Substitutions in a nanobody against a YgiT-type zinc finger domain protein

The target is a bacterial YgiT-type zinc finger domain protein: MKCMKCGADAVKGFTTDVTDLGNCLIIVRNVPCYKCEECAEVIYTGDTIRKLEAIIEQAKKALSDIAVVDYGKYAA

The starting nanobody, numbered sequentially along its chain: EVQLVESGGGLVQAGGSLRLFCAASGFTDDANPMAWLRQAPGKRREWVADISYGGRTNYADSVKDRFTISRDNAKNTVSLQMNSLKPEDTAIYFCARSDFYYPNSPSDDDSLYAYWGQGTQVTVSS

Modelled complex:
Amino acid sequence: MKCMKCGADAVKGFTTDVTDLGNCLIIVRNVPCYKCEECAEVIYTGDTIRKLEAIIEQAKKALSDIAVVDYGKYAA
Amino acid sequence: EVQLVESGGGLVQAGGSLRLFCAASGFTDDANPMAWLRQAPGKRREWVADISYGGRTNYADSVKDRFTISRDNAKNTVSLQMNSLKPEDTAIYFCARSDFYYPNSPSDDDSLYAYWGQGTQVTVSS
Repeated sequence: MKCMKCGADAVKGFTTDVTDLGNCLIIVRNVPCYKCEECAEVIYTGDTIRKLEAIIEQAKKALSDIAVVDYGKYAA
Repeated sequence: EVQLVESGGGLVQAGGSLRLFCAASGFTDDANPMAWLRQAPGKRREWVADISYGGRTNYADSVKDRFTISRDNAKNTVSLQMNSLKPEDTAIYFCARSDFYYPNSPSDDDSLYAYWGQGTQVTVSS
């Protein structure tokens, strides 16, 4: 796919998403993404962000200061 | 026939509040991020706030703690609650939608948005 910020090719990859809610830090590993070959931007599709945000919402309920979860092991 | 239609603009006194609405239709994937941008007379369009499908929000520093973006995924609508309005908030407010989400970048670049509404005028009088 093409990166809309610089126009270069973006290729499939994985990234770690970190969300700091103030009272809880949520780390989601192995999130599928596209990475721009020129500007190194990370790009999520709509499907990815939908599942990622479901993971984050569920992780909040654990009432832990920090949560580390794997994207691929979560049933959405 | 993808459409974004803004509503809720108007004239309000400084210190007042308005709630803007954006109705999205014709999209086959409603999971994409939505945003509000604004353009004051004689100025460049500026990003105001964005929201993901699941409710992750970002705000421009100039509106943080005064504006609240929210979305209703069942109705496919996004709203912007604007409180403590100031004359410098006077602008045409545009609803916009991206096909993709960039987690490590500001969403403030107009080129990130593929779809735009016609805009709604907000005027804040002193």

All structures and effects described here come from computation, and none has been measured in an experiment.

Q: In the nanobody's CDR2, Y53 rests against target R50, and the G54 backbone hydrogen-bonds to target E53. What do Y53I and G54H do?

A: They are predicted to be damaging, so the starting design remains the template. The mutant cannot be placed reliably on the target. Losing the aromatic ring beside the arginine may matter, as may the added histidine.

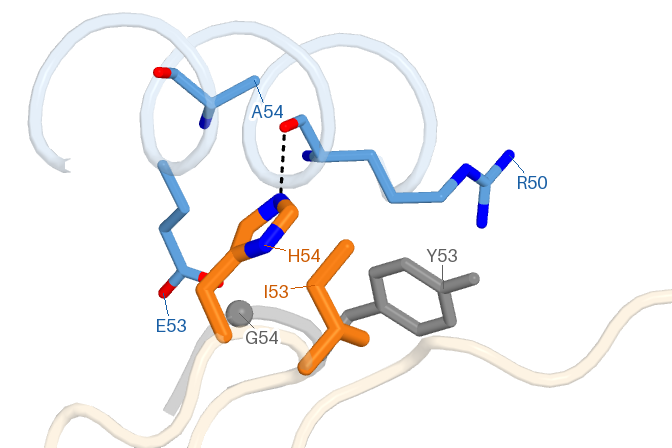
Y53I and G54H near target R50, E53 and A54, with old side chains gray, new ones orange and target residues blue. These views use one predicted model apiece and draw its polar contacts as dashes; some don't hold up in repeat predictions, and the text doesn't count them.

Q: Binder R56 forms salt bridges with target D17 and E53. In CDR3, Y102 hydrogen-bonds to the target's M4 backbone and packs against its K5, E41 and I43, while S111 grazes target M4. How do R56K, Y102A and S111A fare?

A: The predicted loss is large, and no dependable binding mode emerges. Removing the well-connected tyrosine is a plausible cause, though it is not tested alone.

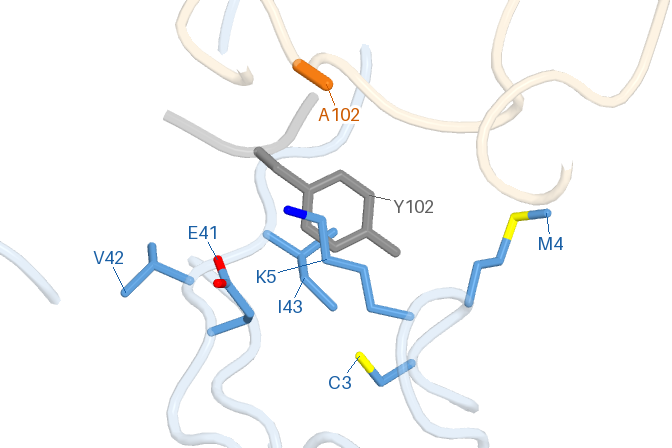
Y102A, overlaid on the template's pose, near target M4, K5, E41 and I43.

Q: Binder Y101 pairs its backbone with that of target Y44 and lies against target Y44 and I49. Binder N104 brushes target E41 and V42. What follows from Y101I and N104Y?

A: The predicted effect is strongly negative. The pose is uncertain, so contacts cannot show whether the branched isoleucine or the bulky tyrosine is responsible.

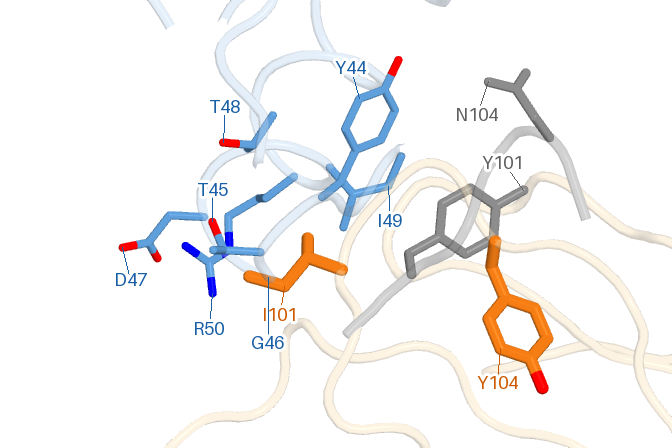
Y101I and N104Y, overlaid on the template's pose, with target Y44 through R50.

Q: Binder S105 hydrogen-bonds to target K5 and E41, and R56 pairs with target D17 and E53. What about S105Y with R56K?

A: This mutant is predicted to impair binding and has no convincing placement. Tyrosine may fit poorly in the serine's place, or lysine may fail to reproduce arginine's forked interactions.

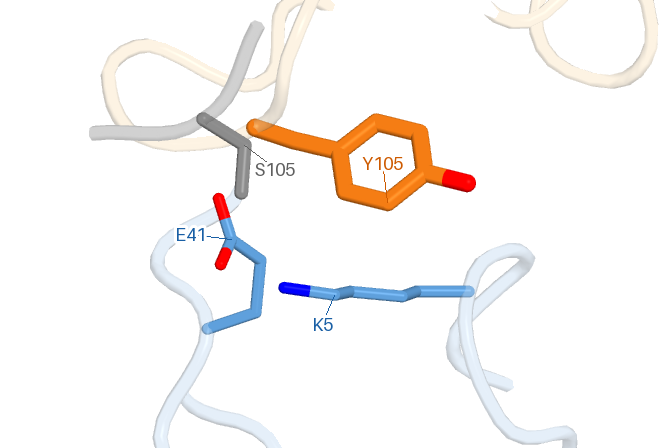
S105Y beside target K5 and E41.

Q: In CDR1, N32 only skims target G46, while CDR3's Y101 sits on target Y44 and I49. What do N32Y and Y101F change?

A: They are predicted to be tolerated, and the template stays. Y32 packs against target T45, G46 and I49 and hydrogen-bonds to the G46 backbone. F101 keeps the old contacts, suggesting that the hydroxyl is dispensable.

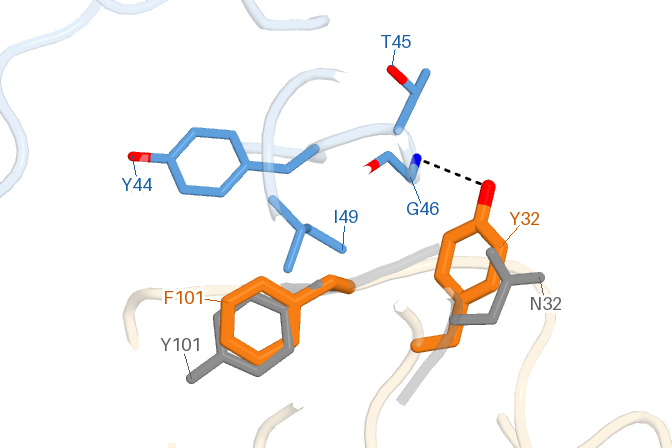
N32Y and Y101F with target Y44, T45, G46 and I49.

Q: Binder F100 lies against target M1, I43 and T45, and S105 bonds to target K5 and E41. What is the effect of F100Y and S105K?

A: A predicted loss results, without a trustworthy pose. The hydroxyl may suit the largely nonpolar patch poorly, or the lysine may be repelled by target K5.

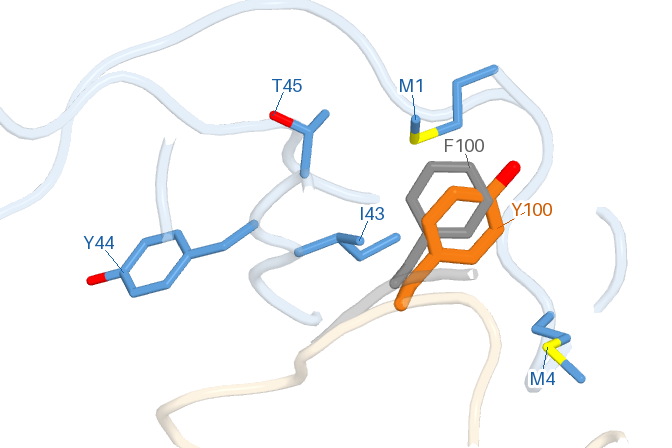
F100Y near target M1, I43 and T45.

Q: Binder G54 and Y101 make backbone hydrogen bonds to target E53 and Y44, respectively. How do G54L and Y101P fare?

A: The predicted effect is neutral, and neither is kept. Both bonds disappear, as does the salt bridge from R56 to target E53. However, L54 packs against target I49, L52 and E53, and P101 against target T45 and G46. New nonpolar contact may offset the losses.

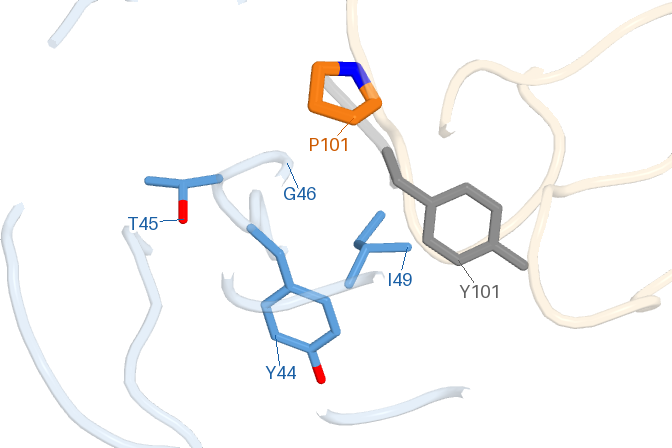
Y101P beside target Y44, T45, G46 and I49.

Q: Binder F100 covers target M1, I43 and T45, and S105 links target K5 and E41. What happens with F100L and S105G?

A: Predicted binding is about unchanged, so the template stands. L100 still reaches target M1 and I43, and the G105 backbone bonds to target K5. Binder D99 also gains a backbone bond with target G46, which may help compensate for the smaller side chains.

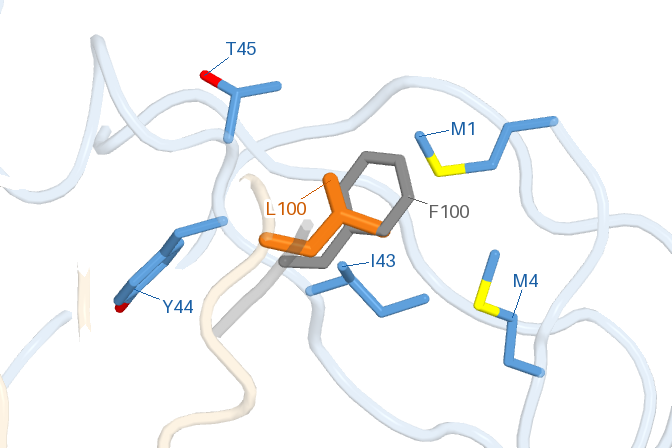
F100L near target M1, I43 and T45.

Q: Binder G54 bonds to target E53, while N104 lightly touches target E41 and V42, and S111 target M4. What do G54K, N104W and S111Y do?

A: They are predicted to be severely damaging, leaving the pose unresolved. Three larger side chains may crowd the interface, outweighing any attraction between the lysine and nearby target glutamates.

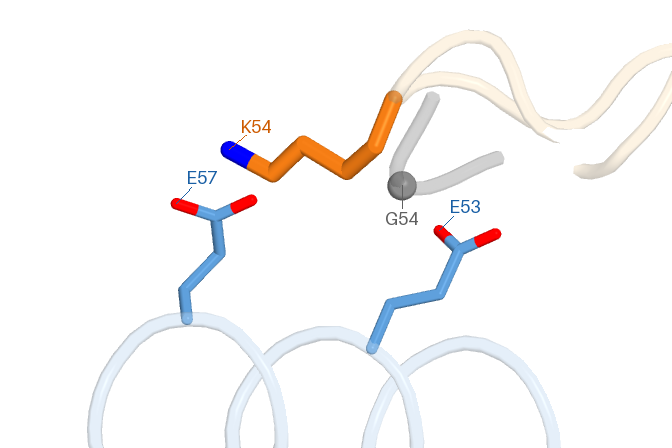
G54K near target E53 and E57.

Q: Binder N32 skims target G46, and the G54 backbone bonds to target E53. What about N32L and G54A?

A: The pair is predicted to be advantageous, and this mutant becomes the template. L32 packs against target G46 and A54 against target E53, while Y102 gains contact with target M4. Modest nonpolar additions probably fit the target helix more closely, though their separate shares are unknown.

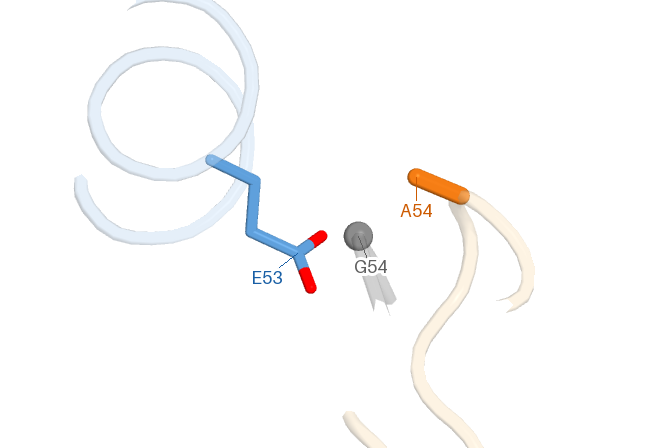
G54A beside target E53.

Q: Binder P103 rests on target V42 and Y44, and N104 brushes target E41 and V42. What follows from P103V and N104E?

A: They are predicted to be tolerated and are not carried forward. V103 keeps the packing and adds backbone bonds to target E41 and V42. E104 lies against target A40, E41 and V42, its backbone bonding to E41. The contacts do not explain the lack of a gain.

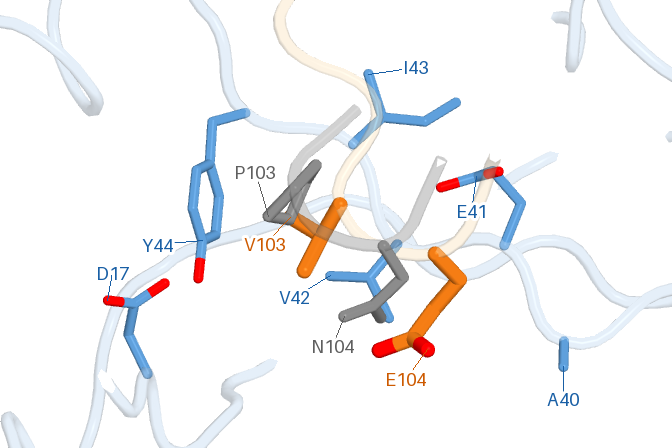
P103V and N104E along target A40 through Y44.

Q: In the current template, R56 only grazes target L21, E53, I56 and E57, S111 skims target M4, and Y113 has no lasting contact. How do R56Q, S111Y and Y113W fare?

A: The predicted effect is negative. Y111 packs against target M4 and K5 and bonds to target E41, but L112 loses target K5. Q56 merely brushes target E57, and W113 remains unengaged. Removing a positive charge near the acidic helix may contribute.

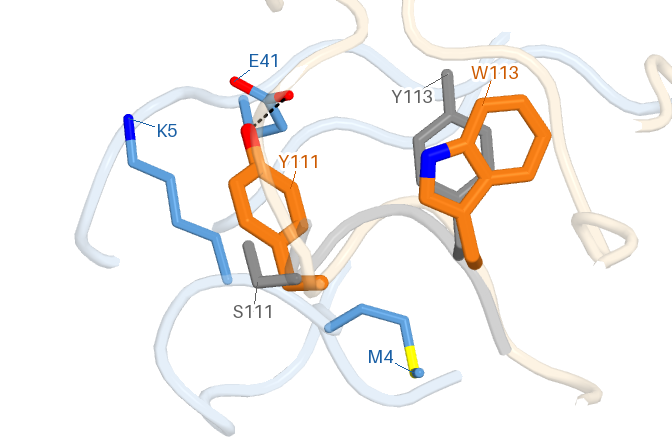
S111Y and Y113W with target M4, K5 and E41.

Q: Binder Y102 bonds to the target's M4 backbone and packs against its M4, E41 and I43. Binder L112 rests on target K5, and R56 grazes the target helix. What do R56L, Y102T and L112F do?

A: They are predicted to impair binding greatly, and no reliable complex emerges. As with Y102A, losing the ring is a likely cause, although both mutants also replace R56.

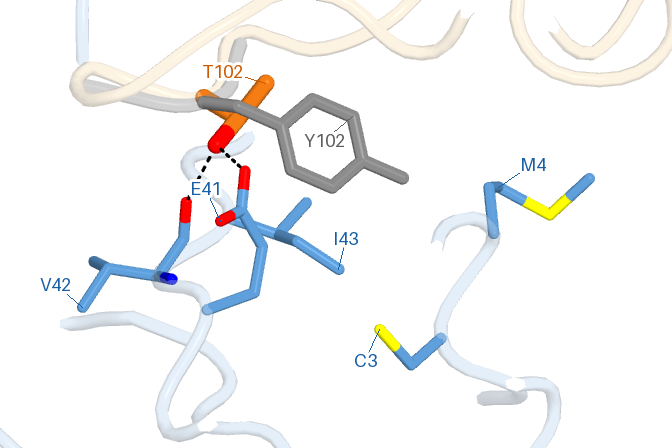
Y102T near target M4, E41 and I43.

Q: Binder A31 lies against target R50, and S105 bonds to target K5 and E41. What happens with A31S and S105I?

A: There is a predicted gain, and both enter the template. S31 packs against target G46 and R50 and hydrogen-bonds to R50, while D29 gains a bond to the target G46 backbone. I105 trades the serine's bonds for packing, perhaps against the carbon stems of target K5 and E41. Either substitution could supply the benefit.

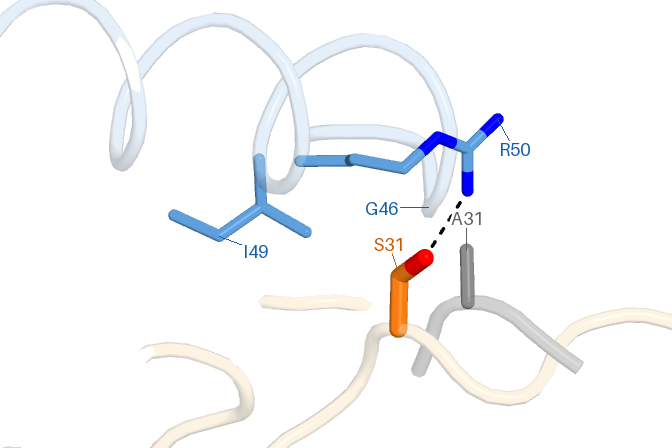
A31S near target G46, I49 and R50.

Q: Binder N104 brushes target E41 and V42, I105 rests on target K5 and E41, and L112 now just grazes target M4. What about N104Y, I105V and L112M?

A: The mutant is predicted to be damaging. Y104 bonds to the target T16 backbone and meets target V42, V105 keeps its partners, and M112 reaches target K5. However, binder D29 loses its hold on target G46. Every mutant with an aromatic residue at 104 has shown a predicted loss, hinting that a ring there disturbs the fit.

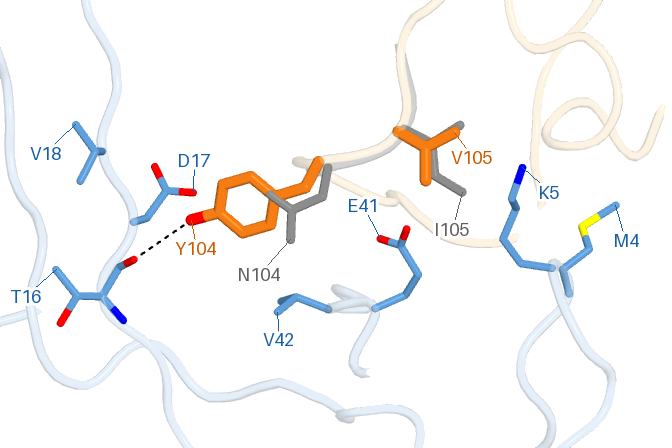
N104Y and I105V with target K5, T16, E41 and V42.

Q: Binder D29 touches target G46 and bonds to its backbone, D110 has no lasting contact, and L112 grazes target M4. How do D29Y, D110E and L112I fare?

A: They are predicted to improve binding and are kept. Y29 packs against target G46 and D47, and S31 shifts its hydrogen bond from target R50 to the G46 backbone. E110 stays unengaged and I112 marginal. Replacing an acid near target D47 with a neutral ring is a plausible explanation, though no mutant isolates it.

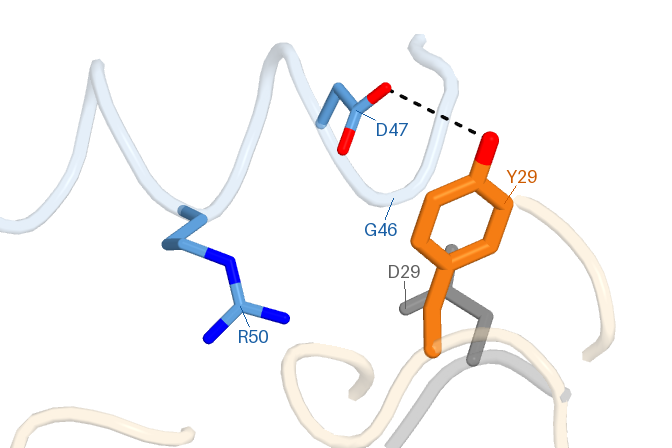
D29Y beside target G46, D47 and R50.

This mutant is the best design overall, with a large predicted gain over the start. It carries D29Y, A31S, N32L, G54A, S105I, D110E and L112I: EVQLVESGGGLVQAGGSLRLFCAASGFTYDSLPMAWLRQAPGKRREWVADISYAGRTNYADSVKDRFTISRDNAKNTVSLQMNSLKPEDTAIYFCARSDFYYPNIPSDDESIYAYWGQGTQVTVSS

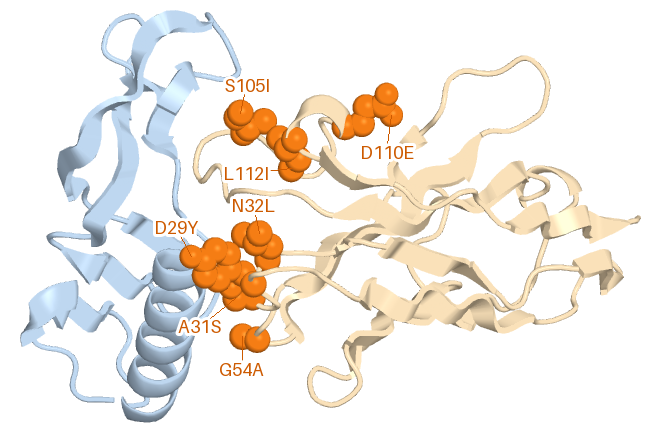
The whole final complex, with the target pale blue, the binder pale orange and side chains that differ from the start as orange spheres.

The predictions favor a nonpolar CDR3 face along target E41 to T45. Binder F100 covers target M1, I43 and T45, and Y101 pairs backbones with target Y44. Y102 lies on target M4 and I43, P103 on target V42 and Y44, and I105 on target K5 and E41. Tyrosine at 102 looks worth preserving, whereas leucine at 100, phenylalanine or proline at 101 and valine at 103 appear tolerated in the combinations tried.

Against the target helix, the models favor a neutral ring at binder position 29, serine at 31 and leucine at 32, all around target G46, plus alanine at 54. Polar partners complete this side: binder D30 and Y53 engage target R50, S52 bonds to target E53, and R56 forms salt bridges with target E53 and E57.

The predictions disfavor mutants that shrink binder Y102, replace R56 or S111, or place an aromatic residue at 104, histidine or lysine at 54, or tyrosine or lysine at 105. Because every mutant combines substitutions, each of these preferences remains an inference.